# Designing a minibinder for a WD40 repeat protein

The surface this binder covers consists of the target's N-terminal segment, an exposed strand edge, and a neighboring hydrophobic patch bordered by polar loops. The target is a WD40 repeat domain-containing protein from Nonomuraea wenchangensis, possibly just one domain of it, and the minibinder has 91 residues.

Target sequence: MWDVASGAELLRVTGGSQMNCVSFSPDGRHLATAGCLDKTARIWDADTGTEVLKVVHEAYVASVAFSPDGRHLATASLRTAEIWDATSGSELFTMNHPEEDQRMGMTGVAFSADGRRVVTVRTSARIHLWQLPEI

Starting binder sequence: GSDKRKNKWELIFIKTKKGRQFGVAIFNPRKNIWNLFLNRITEEEFEEFKKLLKEAGKNKFTFGDREVTFKPEAEEDFLKALAEFAERIDQ

All structures and binding effects here are computational predictions, with no experimental measurements behind them.

The binder's first strand pairs with the target's edge, with backbone hydrogen bonds from binder W9, L11, F13 and K15 to target G15, V13, L11 and E9, respectively. Each design makes two mutations in the running best, initially the starting binder, so an outcome belongs to the pair.

## 1. N39L and R40Q

With N39L and R40Q, the modelled interaction gets much weaker. Binder N39 and R40 both hydrogen-bond to the backbone of target G28, and R40 forms a salt bridge with target D47. Leucine has no polar side chain and glutamine no charge, which may explain why no reliable binding arrangement emerges.

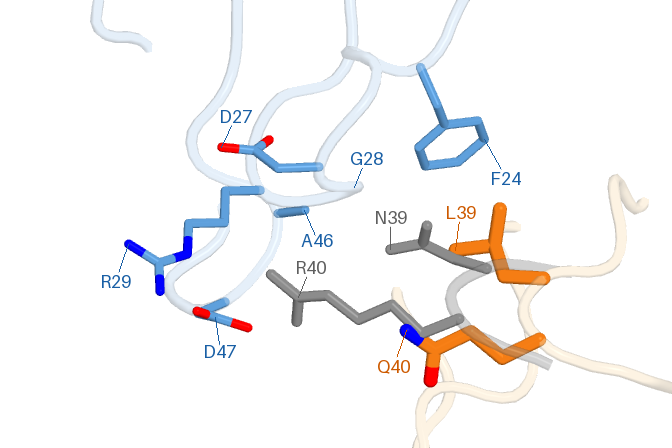
Binder N39L and R40Q near target F24, G28 and D47, with old side chains gray, new ones orange and target residues blue. Only one of the repeated predictions is pictured each time, with dashes for its possible hydrogen bonds; a bond that most other predictions lack is treated as absent in the text.

## 2. K17M and L38V

The K17M and L38V design underperforms in silico. In a binder loop, M17 keeps lysine's contact with target G7 and adds A8. In the third strand, V38 gives up leucine's marginal touch on target F24, while binder Q21 loses target D47. These small shifts do not clearly explain the result.

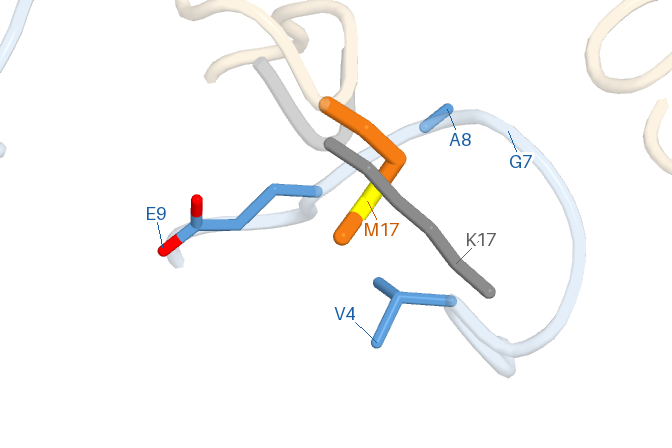
Binder K17M beside target G7 and A8.

## 3. W9V and L11V

Predicted affinity is far lower with W9V and L11V. Binder W9 lies along target V13 to M19 and shares M19 and W44 with binder L11. Two short valines probably leave this surface poorly covered, though the new placement is too uncertain to tell.

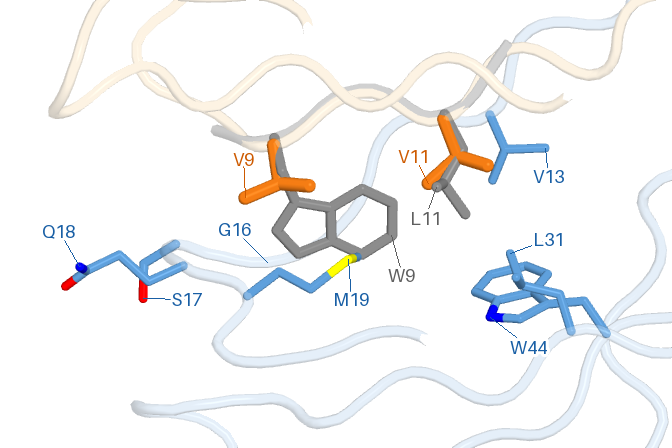
Binder W9V and L11V, laid onto the earlier pose, near target V13, M19 and W44.

## 4. R40K and F70Y

Combining R40K with F70Y is computed to be unfavorable. Binder K40 still touches target G28 but loses arginine's backbone hydrogen bonds and its salt bridge to target D47, suggesting that charge alone cannot replace the guanidinium group. Position 70 also loses contact with target W2, as do binder I12 and A25.

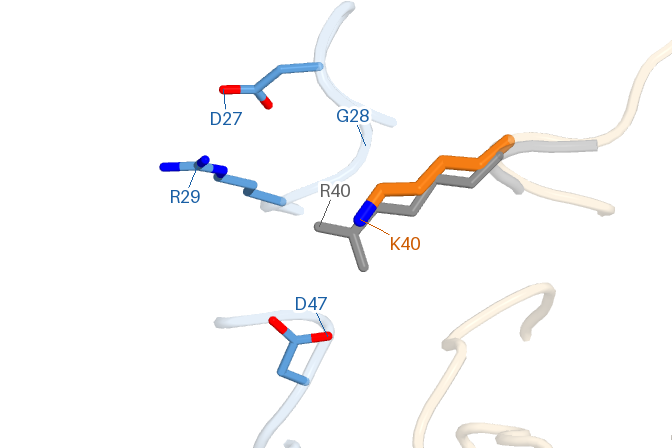
Binder R40K near target D27, G28 and D47.

## 5. Q21K and E87D

The modelled interface deteriorates sharply with Q21K and E87D, leaving no dependable pose. Binder loop residue Q21 rests against target A46 and D47, while helical E87 only grazes target G7. Lysine might be expected to suit D47, so the contacts offer no clear explanation.

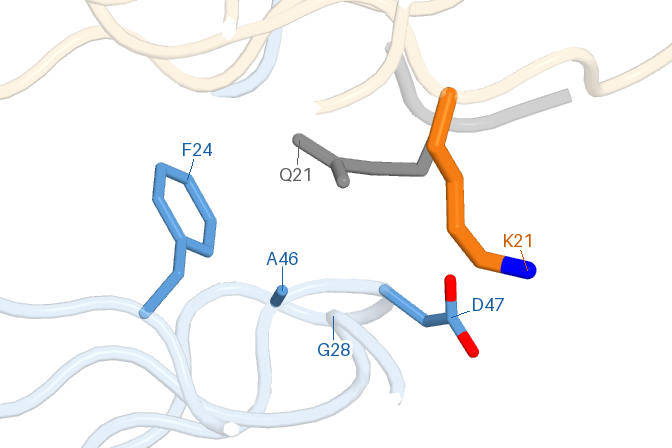
Binder Q21K near target A46 and D47.

## 6. E10D and L38M

With E10D and L38M, the design outperforms the running best in silico and replaces it. In the binder's first strand, the shorter D10 keeps the salt bridge to target R12, sits against that residue and adds a hydrogen bond to target T14, although binder W9 loses T14. Binder M38, like leucine, only brushes target F24. Position 10 is thus the likelier contributor, and both mutations carry forward.

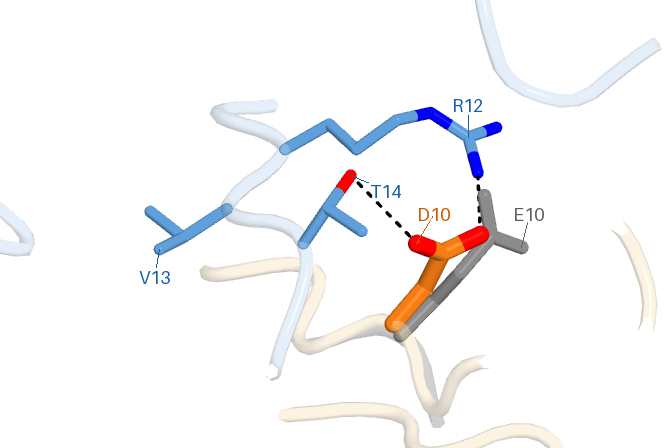
Binder E10D beside target R12 and T14.

## 7. I14V and L82F

Introducing I14V and L82F makes the modelled interaction much weaker. Shortening binder I14 removes its contact with target L10, and binder D10 loses its hydrogen bond to target T14 and its packing against R12. Neither residue at binder position 82 steadily touches the target, so any effect there is probably indirect.

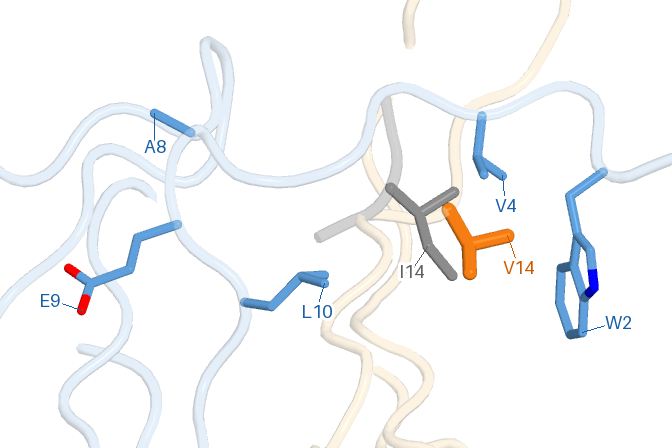
Binder I14V near target L10.

## 8. F13G and L79M

F13G with L79M is computed to be strongly unfavorable, and the binder's placement becomes uncertain. Binder F13 nestles among target V13, L31, W44, A46 and G49. Glycine would empty that site and loosen the pairing strand, plausibly a greater disturbance than replacing binder L79 beside target W2.

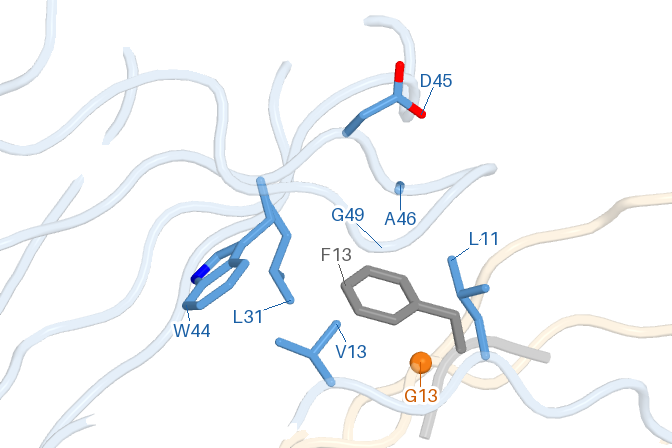
Binder F13G among target V13, L31, W44 and A46.

## 9. L11T and A83Y

The L11T and A83Y design underperforms badly in silico, with no trustworthy complex. Threonine brings a short, polar side chain to where binder L11 meets target M19 and W44. Tyrosine may also crowd target S6 and G7, which helical binder A83 just reaches.

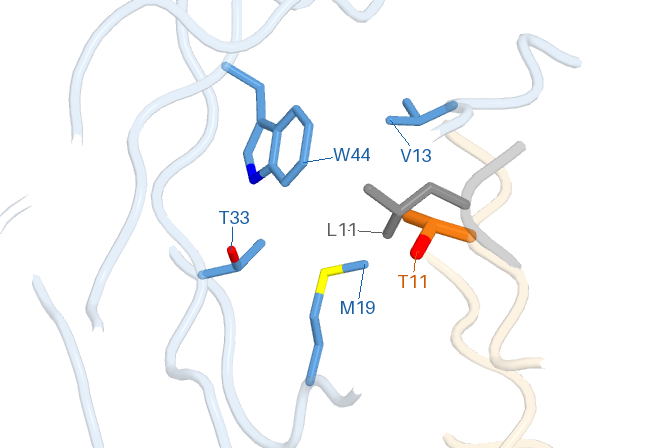
Binder L11T near target M19 and W44.

## 10. R40Y and E75D

Predicted affinity falls steeply with R40Y and E75D. Tyrosine cannot reproduce binder R40's salt bridge to target D47, and aspartate shortens a helical binder side chain that touches target W2. Either could contribute, since the new contacts cannot be resolved.

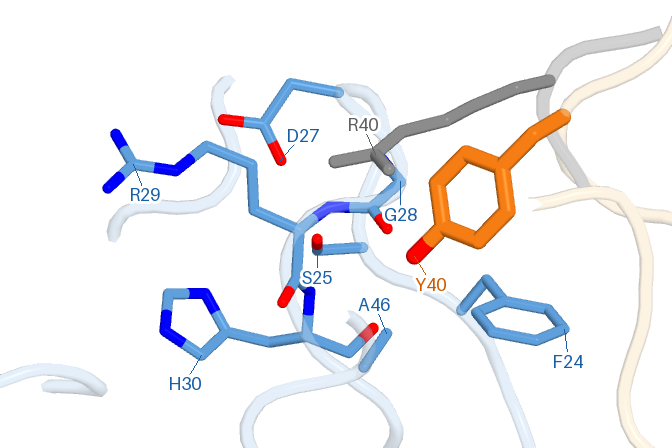
Binder R40Y, laid onto the earlier pose, near target D27, G28 and R29.

## 11. R40F and F78H

With R40F and F78H, the modelled interface deteriorates greatly and no clear pose remains. Phenylalanine offers neither the charge nor the hydrogen bonds of binder R40. Histidine at binder position 78 meanwhile puts a more polar ring beside target W2.

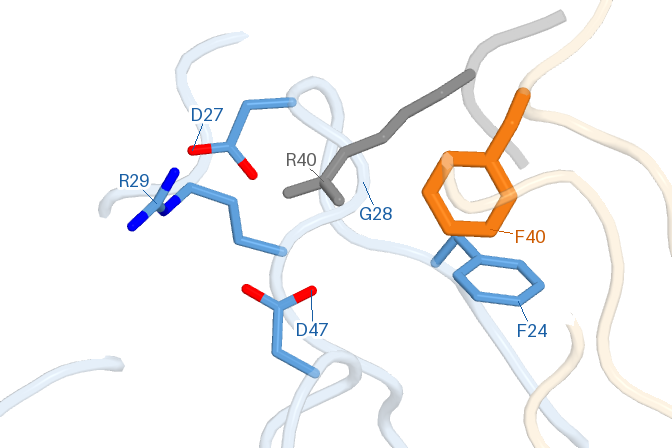
Binder R40F near target G28 and D47.

## 12. N39L and A83R

Pairing N39L with A83R gives much lower predicted affinity and an unsettled complex. Leucine could suit target F24 but lacks the amide through which binder N39 presumably holds target G28. Arginine at binder position 83 adds bulk and charge beside target S6 and G7.

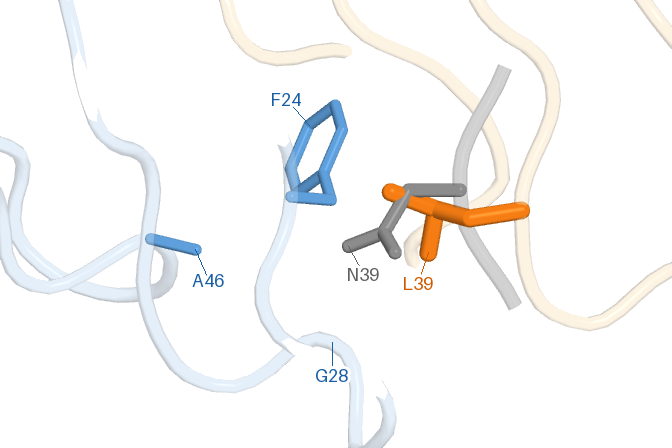
Binder N39L near target F24 and G28.

## 13. I14E and N39I

The modelled interaction gets far weaker with I14E and N39I. Binder position 14 presents a charge to hydrophobic target L10, while position 39 loses its polar group beside target G28. Both look mismatched, although no reliable structure shows which matters more.

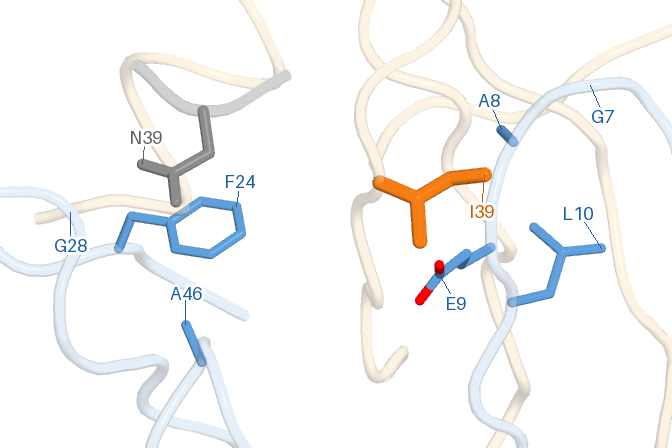
Binder N39I, laid onto the earlier pose, with target F24, G28 and L10.

## 14. D10L and W34E

Together, D10L and W34E are computed to be highly unfavorable. Leucine cannot make binder D10's salt bridge to target R12 or its hydrogen bond to T14. Glutamate replaces the binder's aromatic W34 against target W2. Either loss could explain why the binder finds no convincing position.

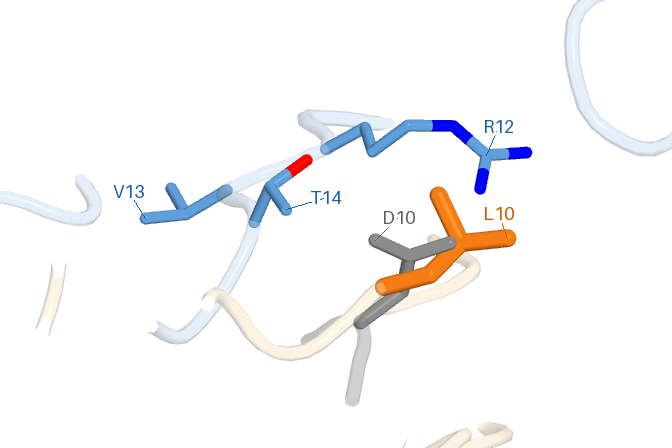
Binder D10L, laid onto the earlier pose, beside target R12 and T14.

## 15. W9N and W34V

The W9N and W34V design underperforms by a wide margin in silico, and its pose is doubtful. Binder W9 covers target S17, Q18 and M19, and binder W34 contacts target W2. Removing both rings probably sacrifices packing at two separate sites.

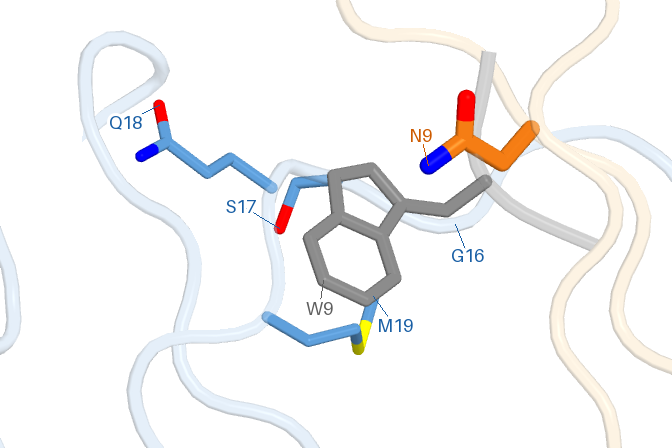
Binder W9N beside target S17, Q18 and M19.

## 16. L11Y and F37Y

With L11Y and F37Y, predicted affinity is much lower and the arrangement unreliable. Tyrosine may be too bulky for binder L11's place against target M19 and W44. At binder position 37, it brings a hydroxyl toward nonpolar target V22.

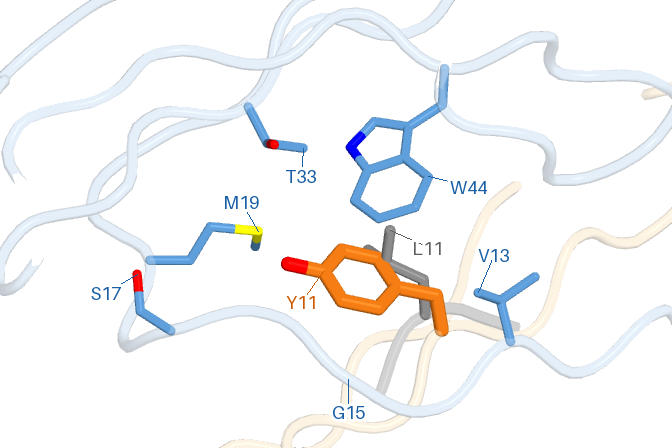
Binder L11Y near target M19, T33 and W44.

## 17. N39Y and D90S

The modelled interface deteriorates severely with N39Y and D90S, yielding no credible pose. Binder D90 has no stable target contact, so suspicion falls on position 39. Tyrosine may be unable to reproduce asparagine's compact fit against target F24 and hydrogen bond to G28.

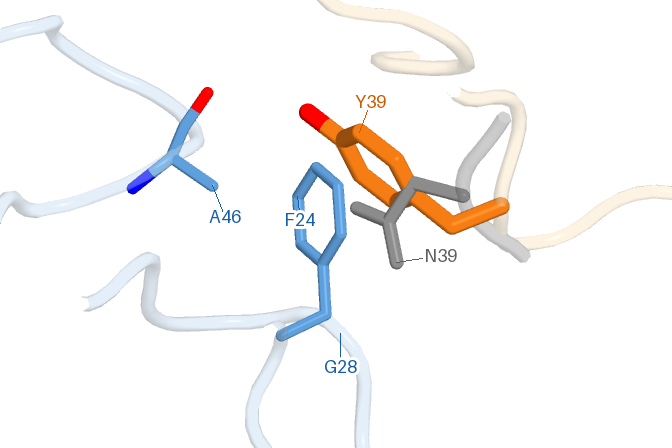
Binder N39Y near target F24 and G28.

## 18. A83L and A86E

A83L and A86E make the modelled interaction far weaker. These alanines of the binder's last helix face target S6, G7 and A8. Larger side chains may hold the helix away from that loop, but the prediction is too uncertain to show this.

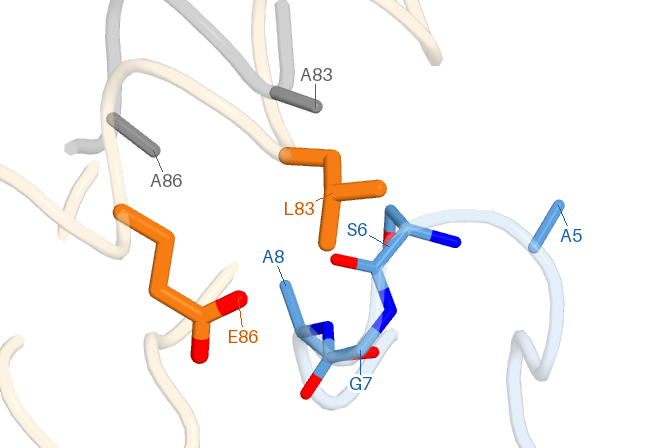
Binder A83L and A86E facing target S6, G7 and A8.

## 19. W9H and F37V

With W9H and F37V, the modelled interface improves, and this design becomes the running best. Binder H9 loses target M19 but keeps the backbone pairing with G15 and contacts with S17 and Q18, adding a hydrogen bond to the Q18 backbone. Binder V37 retains target V22 and gains F24, while binder L11 now reaches target T33. The smaller side chains may permit a closer fit, though neither can be credited alone.

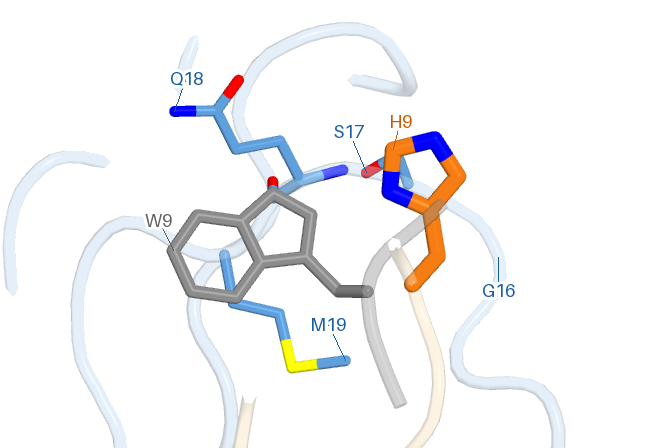
Binder W9H beside target S17, Q18 and M19.

## What this target wants from a binder

The best design carries W9H, E10D, F37V and L38M. It far outperforms the start in silico, with a confidently predicted interface, although D10's hydrogen bond to target T14 does not persist.

Final binder sequence: GSDKRKNKHDLIFIKTKKGRQFGVAIFNPRKNIWNLVMNRITEEEFEEFKKLLKEAGKNKFTFGDREVTFKPEAEEDFLKALAEFAERIDQ

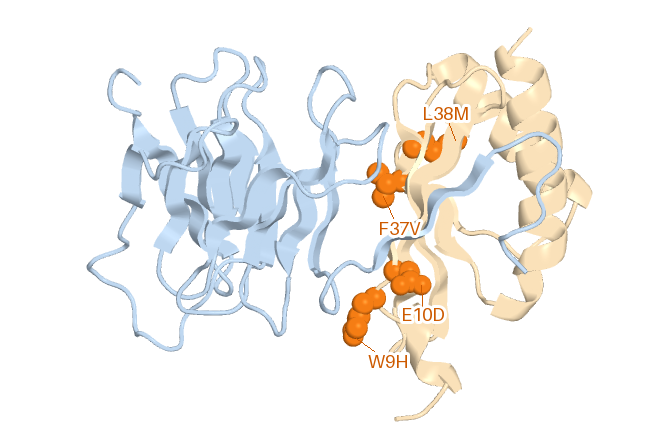
The final complex, with the target pale blue, the binder pale orange and side chains that differ from the start as orange spheres.

Because mutations come in pairs, preferences at single positions remain inferences. The predictions favor a binder strand paired with the target's edge, with leucine at 11 and phenylalanine at 13 covering target L31 and W44, and isoleucine at 14 against target L10. They also favor hydrophobic binder residues I12, W34, F70, F78 and L79 around target W2, and valine at 37 against target V22 and F24.

Around this core, the predictions favor specific polar partners: binder H9 for the target Q18 backbone, D10 for target R12, N39 for the target G28 backbone, and R40 for both G28 and target D47. They disfavor replacing binder N39 or R40, shrinking or enlarging L11, putting charges against hydrophobic target residues, and adding bulk at binder A83 and A86, where the helix passes close to the target.